User: The target is a SWIM zinc finger family protein from Escherichia coli.

Target sequence: MIYEIFVKSSDGITYHQVTVKDYKGKLKIDCSCIAADFGNICKHRAAIITGKYGKLIDKDDVDYQEAINATNLIAERGIQAKYLELDNKLNELKKRFKNEEKSIKNRIKELIS

Starting minibinder: SLEEIEAEVEELYEKVMAKARKKGDQDIIDSAEMVRDFFERIVEQVRESGDEEAALAIHNEKFEKLFSMLRSLLAN

Folding the sequences together gives this model.
Amino acid sequence: MIYEIFVKSSDGITYHQVTVKDYKGKLKIDCSCIAADFGNICKHRAAIITGKYGKLIDKDDVDYQEAINATNLIAERGIQAKYLELDNKLNELKKRFKNEEKSIKNRIKELIS
Amino acid sequence: SLEEIEAEVEELYEKVMAKARKKGDQDIIDSAEMVRDFFERIVEQVRESGDEEAALAIHNEKFEKLFSMLRSLLAN
Repeated sequence: MIYEIFVKSSDGITYHQVTVKDYKGKLKIDCSCIAADFGNICKHRAAIITGKYGKLIDKDDVDYQEAINATNLIAERGIQAKYLELDNKLNELKKRFKNEEKSIKNRIKELIS
Repeated sequence: SLEEIEAEVEELYEKVMAKARKKGDQDIIDSAEMVRDFFERIVEQVRESGDEEAALAIHNEKFEKLFSMLRSLLAN
């Protein structure tokens, strides 16, 4: 089973495509955007995973129901919950990094003052 | 008809590609290629359906969306 969903680019003119492929219980979620090419989690896939479509998909768009169905499948497979857990861990890591960066900068300031 | 739809999409696609290649606009090129690929998959579904008239009616909104997308790309 394959879902293919056009999502609007940030320029408001061009499109990217999010695909959700189901291979015997394994979901593969891809996007055609540049962030996906560099292995980053893009906002387009995050929108489909979480169901927070924003301006990426209009409610009147023929793809809207397909996006809903894809999000429901992702949630049914427990991938949405795992994504949110990992996203939360990533945010905590960013917070710790900022705290450590500040601490090191303060030690440098103390050394040279 | 399906043949008329295919001819119209190809003509519009070629206009989009010609303009985008002249400008060097890779984002428009990539978008147009994705739209054409999706269109070809729908055409294949219609041909394999065993009832082209019914399949065309089912996919009509998607064809209109794809035309709208290509026209929007051409305008920019």

Model: All the structures and binding effects discussed here are computed predictions, and none has been measured.

User: What do p.Met34Gln, p.Phe38Tyr and p.Arg41Asn in the binder's second helix do, together with p.Leu73Arg in its third?

Model: This candidate ranks worse than the starting design. Neither has a reliable placement on the target, so contacts cannot explain the difference. The starting design remains the parent sequence.

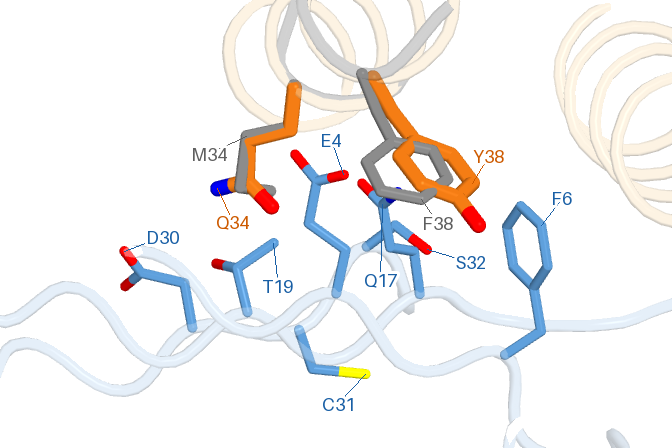
Mutations p.Met34Gln and p.Phe38Tyr near target Glu4, Phe6 and Gln17, with the old binder laid onto the new pose, old side chains gray, new ones orange and target residues blue. Each close-up shows one of several predicted models, with close polar atoms joined by dashes; some don't hold up in repeat predictions, and the text doesn't count them.

User: What about p.Ser31Ala, p.Glu61Met, p.Lys65Asp and p.Asn76His?

Model: The set underperforms in silico. It spans the second and third helices and the binder's tail, but the docking stays too uncertain to interpret, and the mutations are dropped.

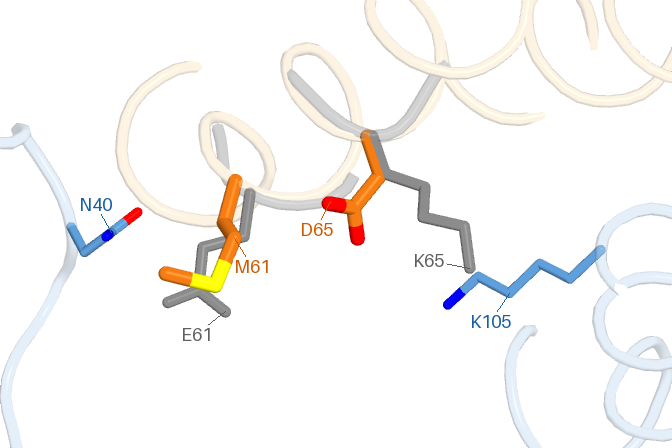
Mutations p.Lys65Asp and p.Glu61Met with target Asn40 and Lys105, the old binder laid onto the new pose.

User: And p.Ile28Val with p.Arg41Tyr?

Model: The pair is computed to be unfavorable and is not kept. It shortens one side chain of the second helix and removes another's positive charge, again without a dependable binding mode to show why that matters.

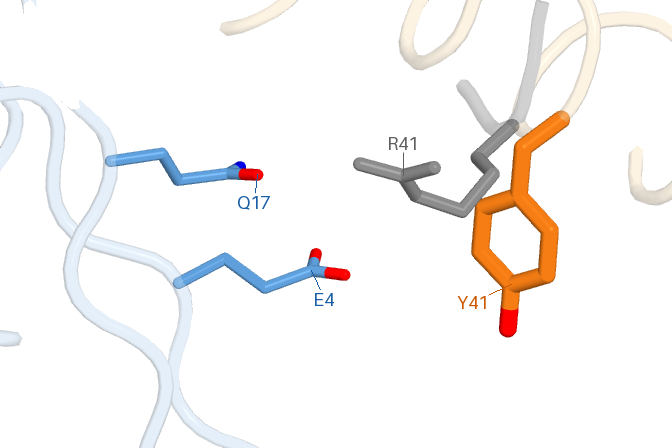
Mutation p.Arg41Tyr with target Glu4 and Gln17.

User: How do p.Asp27Arg and p.Ser31Tyr fare?

Model: They rank better and give the new parent sequence. The binder now settles into a defined position. Its Arg27 forms a salt bridge with target Asp11, which the original aspartate would be expected to repel. Its Tyr31 rests against target Thr14 and Tyr15 and hydrogen-bonds to the Tyr15 backbone. Either mutation could be responsible.

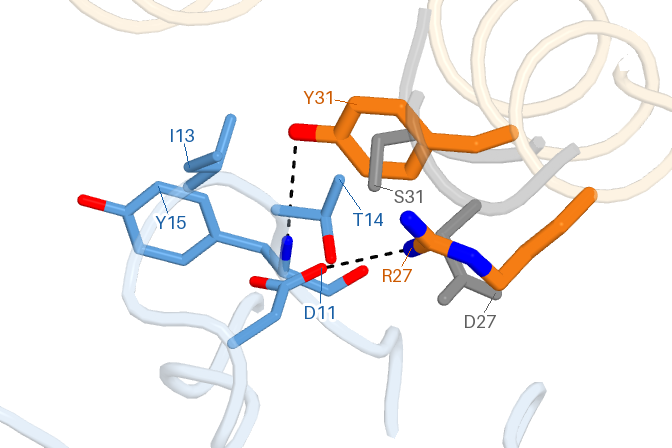
Mutations p.Ser31Tyr and p.Asp27Arg with target Asp11, Ile13, Thr14 and Tyr15.

User: What happens with p.Phe38Ile and p.Lys65Leu?

Model: The candidate ranks far worse, loses its defined position and is discarded. In the parent sequence, Phe38 lies against target Glu4 and Phe6. Lys65, on the third helix, forms salt bridges with target Asp61 and Asp63, hydrogen-bonds to the Phe6 backbone and touches Tyr15 and Val62. Leucine cannot supply those polar bonds, though losing the ring at 38 may also matter.

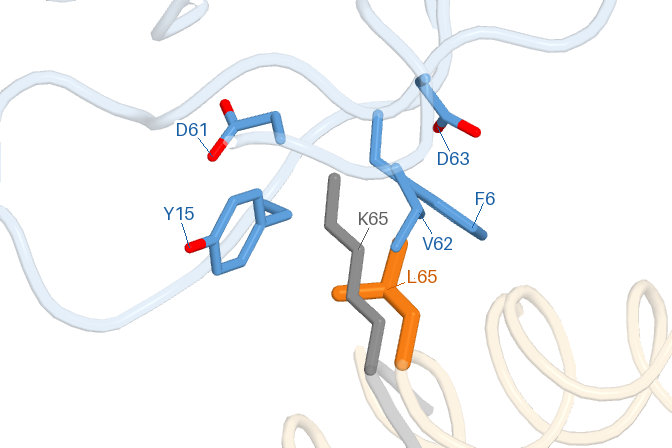
Mutation p.Lys65Leu with target Phe6, Tyr15, Asp61, Val62 and Asp63.

User: What of p.Ser72His and p.Leu73Gln, toward the end of the third helix?

Model: They underperform badly in silico, leaving no trustworthy placement, so the parent sequence stays. Ser72 only grazes target Ile13, and Leu73 only grazes Ile13 and Thr14. Such light contacts do not explain so large a drop.

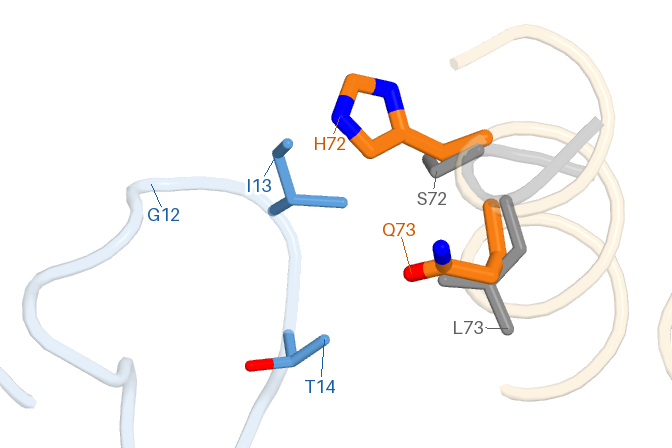
Mutations p.Ser72His and p.Leu73Gln with target Gly12, Ile13 and Thr14, the candidate laid onto the earlier design's pose.

User: Suppose we combine p.Ile42Lys, p.Glu61Ala, p.Phe67Ile and p.Leu73Gln?

Model: That combination is computed to be favorable, and all four mutations carry forward. Gln73 hydrogen-bonds to the backbone of target Ile13, which leucine's side chain cannot do. Lys42 brushes target Glu4, where isoleucine had no lasting contact. Ala61 keeps the contact with target Val62 while removing a negative charge near an acidic patch, and position 67 stays off the interface. Elsewhere, binder Lys62 gains contact with target Phe6, and Tyr31 loses its hydrogen bond. Better charge matching is a plausible reason, but no mutation is isolated.

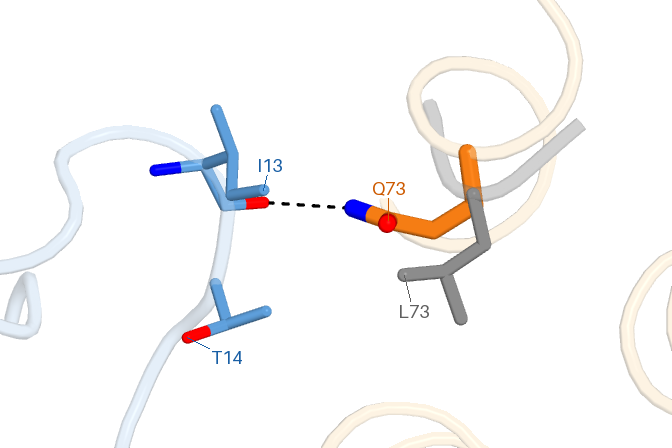
Mutation p.Leu73Gln with target Ile13 and Thr14.

User: How does p.Phe38Tyr do alongside p.Lys62Trp?

Model: It ranks far worse, with no clear docking, and the pair is dropped. Lys62 forms salt bridges with target Asp63 and Glu66, hydrogen-bonds to the Glu4 backbone and leans on Phe6. Bulky, neutral tryptophan cannot replace that charge. This looks more disruptive than adding a hydroxyl to the ring at 38, which lies against target Glu4 and Phe6.

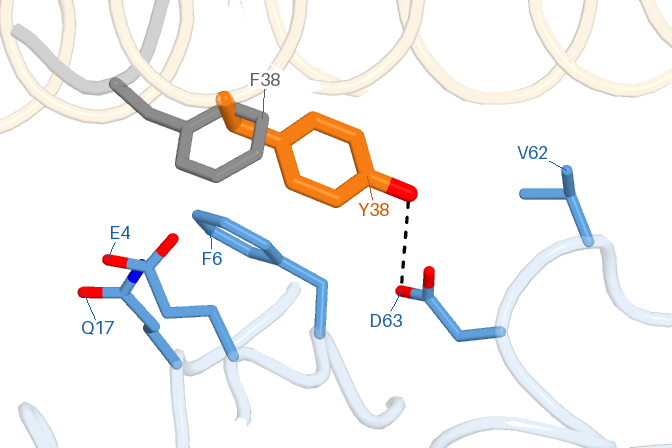
Mutation p.Phe38Tyr with target Glu4, Phe6, Gln17, Val62 and Asp63.

User: And p.Phe38Tyr with p.Leu66Asn and p.Ser72His?

Model: This candidate outperforms the parent sequence in silico and replaces it. Tyr38 keeps the ring's contacts with target Glu4 and Phe6, which points to Trp62 as the previous candidate's problem. Asn66 meets Phe6 more lightly than leucine does, His72 loses serine's faint touch on target Ile13, and binder Lys65 no longer nestles against target Asp63. These contacts do not explain the gain. His72 and Gln73, unfavorable together earlier, are now both in the parent sequence, so context evidently matters.

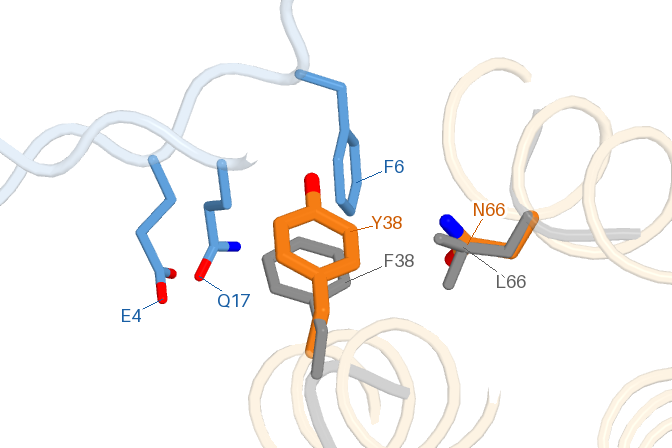
Mutations p.Phe38Tyr and p.Leu66Asn with target Glu4, Phe6 and Gln17.

User: What do p.Glu10Leu, p.Tyr31Ser and p.Met34Leu do?

Model: They rank about level with the parent sequence, which is retained. Position 10, on the first helix, stays clear of the target. Ser31 gives up tyrosine's packing against target Tyr15, but keeps Thr14 and hydrogen-bonds to the Tyr15 backbone. Leu34 keeps methionine's contacts with target Phe6 and Gln17 and adds His16 and Ser32. Binder Val35 and His72 gain contacts while Ala61 and Lys65 lose some, so the changes may cancel out.

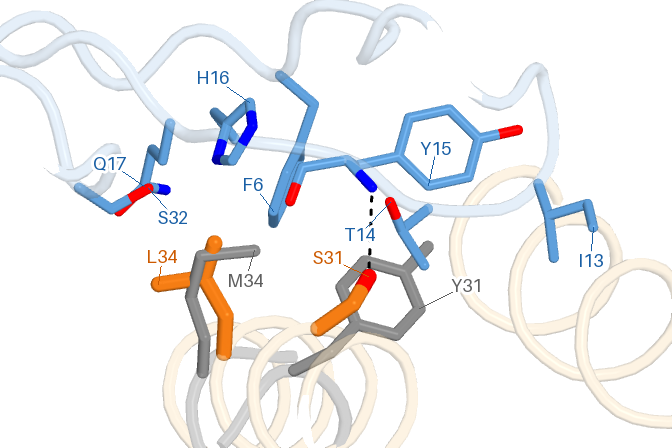
Mutations p.Met34Leu and p.Tyr31Ser with target Phe6, Thr14, Tyr15, His16, Gln17 and Ser32.

User: What if p.Tyr31Ser comes with p.Val35Ile?

Model: The pair ranks better, and both mutations enter the parent sequence. Ser31 again trades packing against target Tyr15 for a hydrogen bond to its backbone, while Ile35 just reaches Tyr15, where valine had no lasting contact. Binder Arg27, Ile28 and Met34 gain packing against target Asp11, Thr14 and Tyr15, respectively, although Lys65 loses Tyr15. The smaller residue at 31 may help the second helix sit more snugly along this strand.

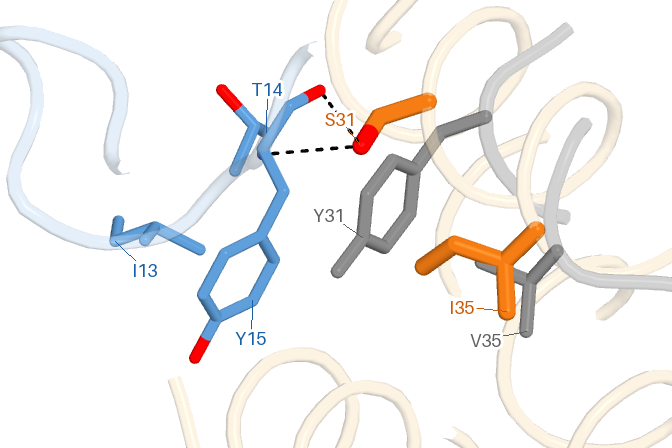
Mutations p.Tyr31Ser and p.Val35Ile with target Ile13, Thr14 and Tyr15.

User: How about p.Tyr38Gly, p.Ala61Trp and p.Met69Ile?

Model: These are computed to be strongly unfavorable and are set aside. The binder adopts a different pose. Gly38 only skims target Glu4 and Gln17, losing the ring's contact with Phe6. Trp61 spreads from target Val62 onto Phe6, Tyr15 and Asp63, and Ile69 adds His16 to methionine's Phe6 and Tyr15. The added contacts apparently fail to compensate, and glycine may also weaken the helix.

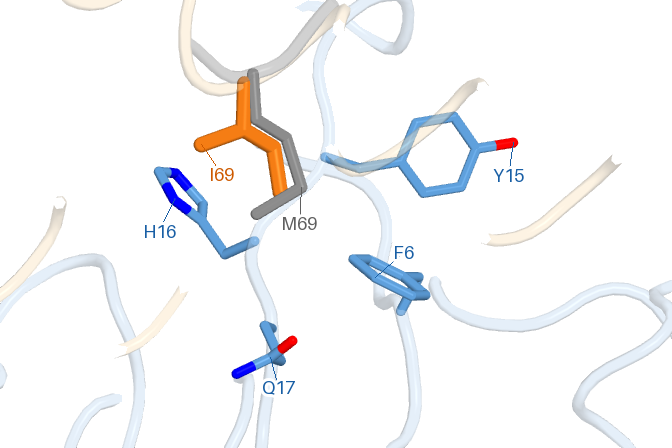
Mutation p.Met69Ile with target Phe6, Tyr15, His16 and Gln17, the old binder laid onto the new pose.

User: What is the effect of p.Lys62Glu, p.His72Phe and p.Gln73Ser?

Model: The candidate ranks far worse and has no settled placement, so the parent sequence stands. Glu62 puts a negative charge where lysine pairs with target Asp63 and Glu66, making repulsion likely. In the parent sequence, His72 also now hydrogen-bonds to the backbone of target Gly12 and touches Ile13 and Tyr15. Phenylalanine's ring cannot make that bond, and serine may be too short to keep Gln73's contact with Ile13.

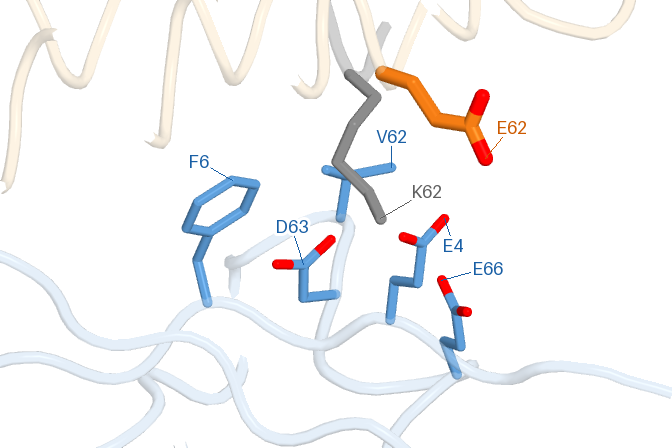
Mutation p.Lys62Glu with target Glu4, Phe6, Val62, Asp63 and Glu66.

User: And p.Tyr38His, p.Arg41His and p.Met69Phe?

Model: They underperform by a wide margin in silico, the docking becomes uncertain, and none is kept. Mostly neutral histidine is a poor substitute for Arg41 in its salt bridge with target Glu4. His38 offers a smaller ring to target Glu4 and Phe6, and rigid Phe69 may not fit against target Phe6 and Tyr15 as flexible methionine does.

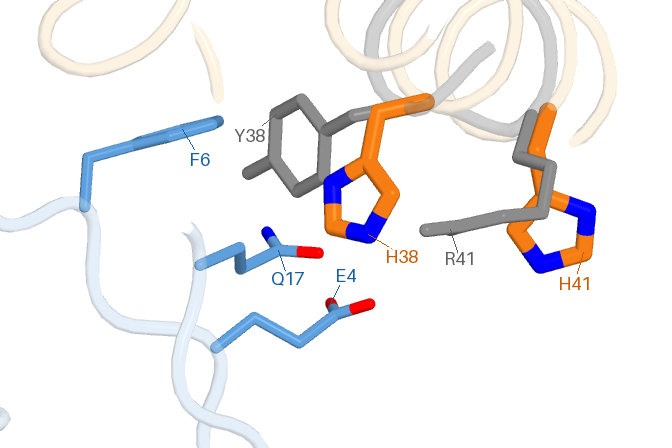
Mutations p.Tyr38His and p.Arg41His with target Glu4, Phe6 and Gln17, the candidate laid onto the earlier design's pose.

User: What about p.Ser31Asn, p.Tyr38Asn and p.Lys42Ile?

Model: This set ranks far worse and is dropped. Asn31 keeps serine's contacts and adds packing against target Tyr15. However, Asn38 retains only target Phe6, and Ile42 gives up the salt bridge that Lys42 makes with target Glu4 in the parent sequence. Binder Ile28 and Met34 also lose contacts, while Arg27 and Lys65 gain some. The weaker hold on Glu4 is a plausible cause.

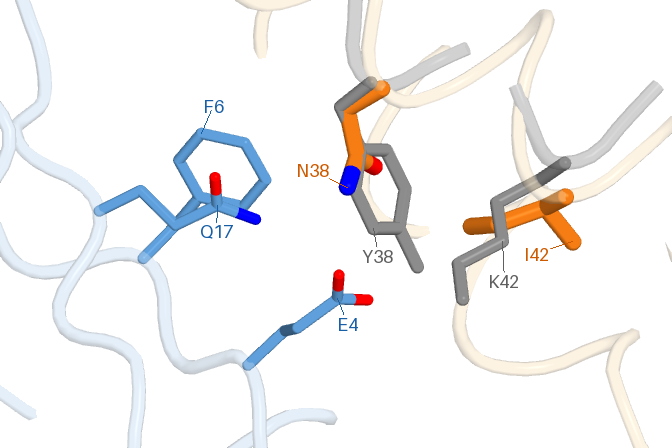
Mutations p.Tyr38Asn and p.Lys42Ile with target Glu4, Phe6 and Gln17.

User: How do p.Arg27Ser, p.Met69Gln and p.Gln73Glu compare?

Model: The result is computed to be highly unfavorable, with no reliable binding mode, and the parent sequence is unchanged. Ser27 cannot form arginine's salt bridge with target Asp11. Gln69 brings a polar amide to the spot against target Phe6 and Tyr15, and Glu73 adds negative charge by target Ile13, in the loop that carries Asp11. Any of these could contribute.

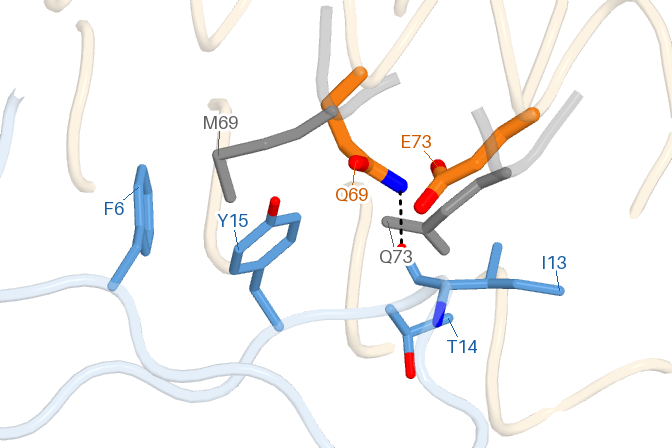
Mutations p.Met69Gln and p.Gln73Glu with target Phe6, Ile13, Thr14 and Tyr15.

User: What happens with p.Met34Arg, p.Met69Ile and p.Gln73Leu?

Model: The candidate underperforms sharply in silico and is discarded. Arg34 hydrogen-bonds to the backbone of target Tyr15 and touches Ser32, but gives up methionine's packing across Phe6, Tyr15, His16 and Gln17. Ile69 keeps Tyr15 and loses Phe6, while Leu73 adds Thr14 to its Ile13 contact. Binder Ile35 picks up target Phe6, but Lys62 loses it, and Ile28 leaves target Ile13 and Thr14. Poorer coverage of the aromatic patch may explain the drop.

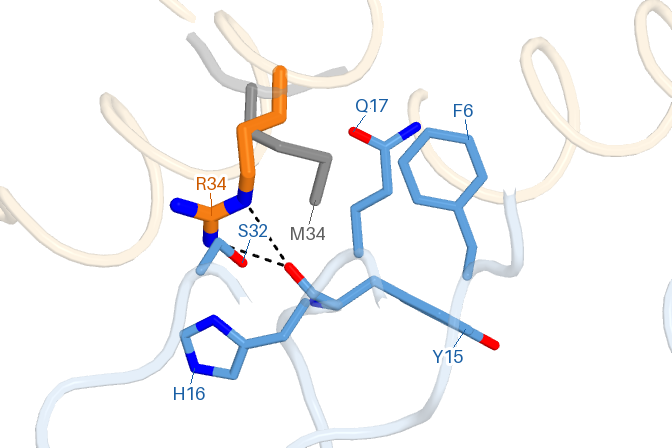
Mutation p.Met34Arg with target Phe6, Tyr15, His16, Gln17 and Ser32.

User: What of p.Ser31Val, p.Lys62Gln, p.Gln73Arg and p.Asn76Val?

Model: They rank much worse, leave the placement unresolved and are not adopted. Gln62 lacks the charge for lysine's salt bridges with target Asp63 and Glu66, and Val31 lacks a hydroxyl to offer the target's Tyr15 backbone. The other mutations alter residues that rest against target Ile13, so the cause cannot be pinned to one position.

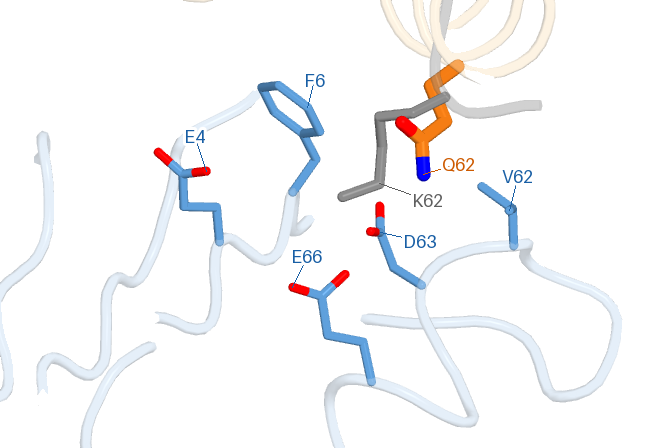
Mutation p.Lys62Gln with target Glu4, Phe6, Val62, Asp63 and Glu66, the candidate laid onto the earlier design's pose.

User: And p.Ser31Asn with p.Lys62Asp?

Model: This pair is computed to be very unfavorable, and is also dropped. The defined pose disappears. Asn31 preserved serine's hydrogen bond to target Tyr15 in an earlier candidate, so suspicion falls on Asp62, which replaces lysine's attraction to target Asp63 and Glu66 with likely repulsion.

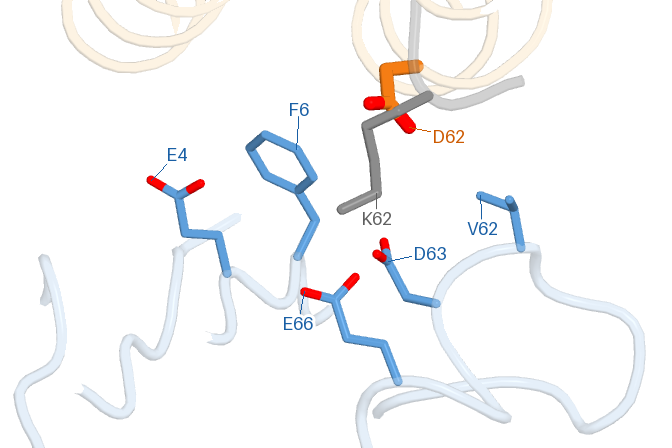
Mutation p.Lys62Asp with target Glu4, Phe6, Val62, Asp63 and Glu66, the candidate laid onto the earlier design's pose.

User: Which design comes out best overall?

Model: The parent sequence formed by p.Tyr31Ser and p.Val35Ile ranks far better than the start and has a confidently predicted interface. It carries p.Asp27Arg, p.Val35Ile, p.Phe38Tyr, p.Ile42Lys, p.Glu61Ala, p.Leu66Asn, p.Phe67Ile, p.Ser72His and p.Leu73Gln, with position 31 back to serine.

Final sequence: SLEEIEAEVEELYEKVMAKARKKGDQRIIDSAEMIRDYFERKVEQVRESGDEEAALAIHNAKFEKNISMLRHQLAN

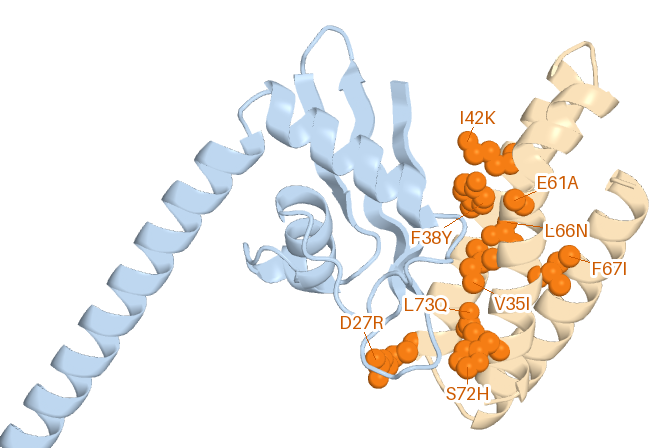
The whole final complex, with the target pale blue, the binder pale orange and side chains that differ from the start as orange spheres.

User: What does this target want from a binder?

Model: The predictions favor positive charges around an aromatic patch, presented by the binder's second and third helices. Binder Arg27 pairs with target Asp11, Arg41 and Lys42 with Glu4, Lys62 with Asp63 and Glu66, and Lys65 with Asp61 and Asp63.

Over target Phe6 and Tyr15, they favor methionine at binder position 69 and a nonpolar chain at 34, where leucine also seems tolerated. Position 38 suits tyrosine or phenylalanine, lying against target Glu4 and Phe6. Along the target's Gly12 to Tyr15, binder Ser31 and His72 supply hydrogen bonds to the backbone, while Ile28, Gln73 and Asn76 cover Ile13.

Because mutations come in groups, each preference is an inference. The predictions argue most consistently against replacing binder Lys62, since every such candidate loses its defined pose. They also disfavor neutralizing the other salt-bridging residues, shrinking or removing the ring at 38, placing arginine at 34, and replacing Met69.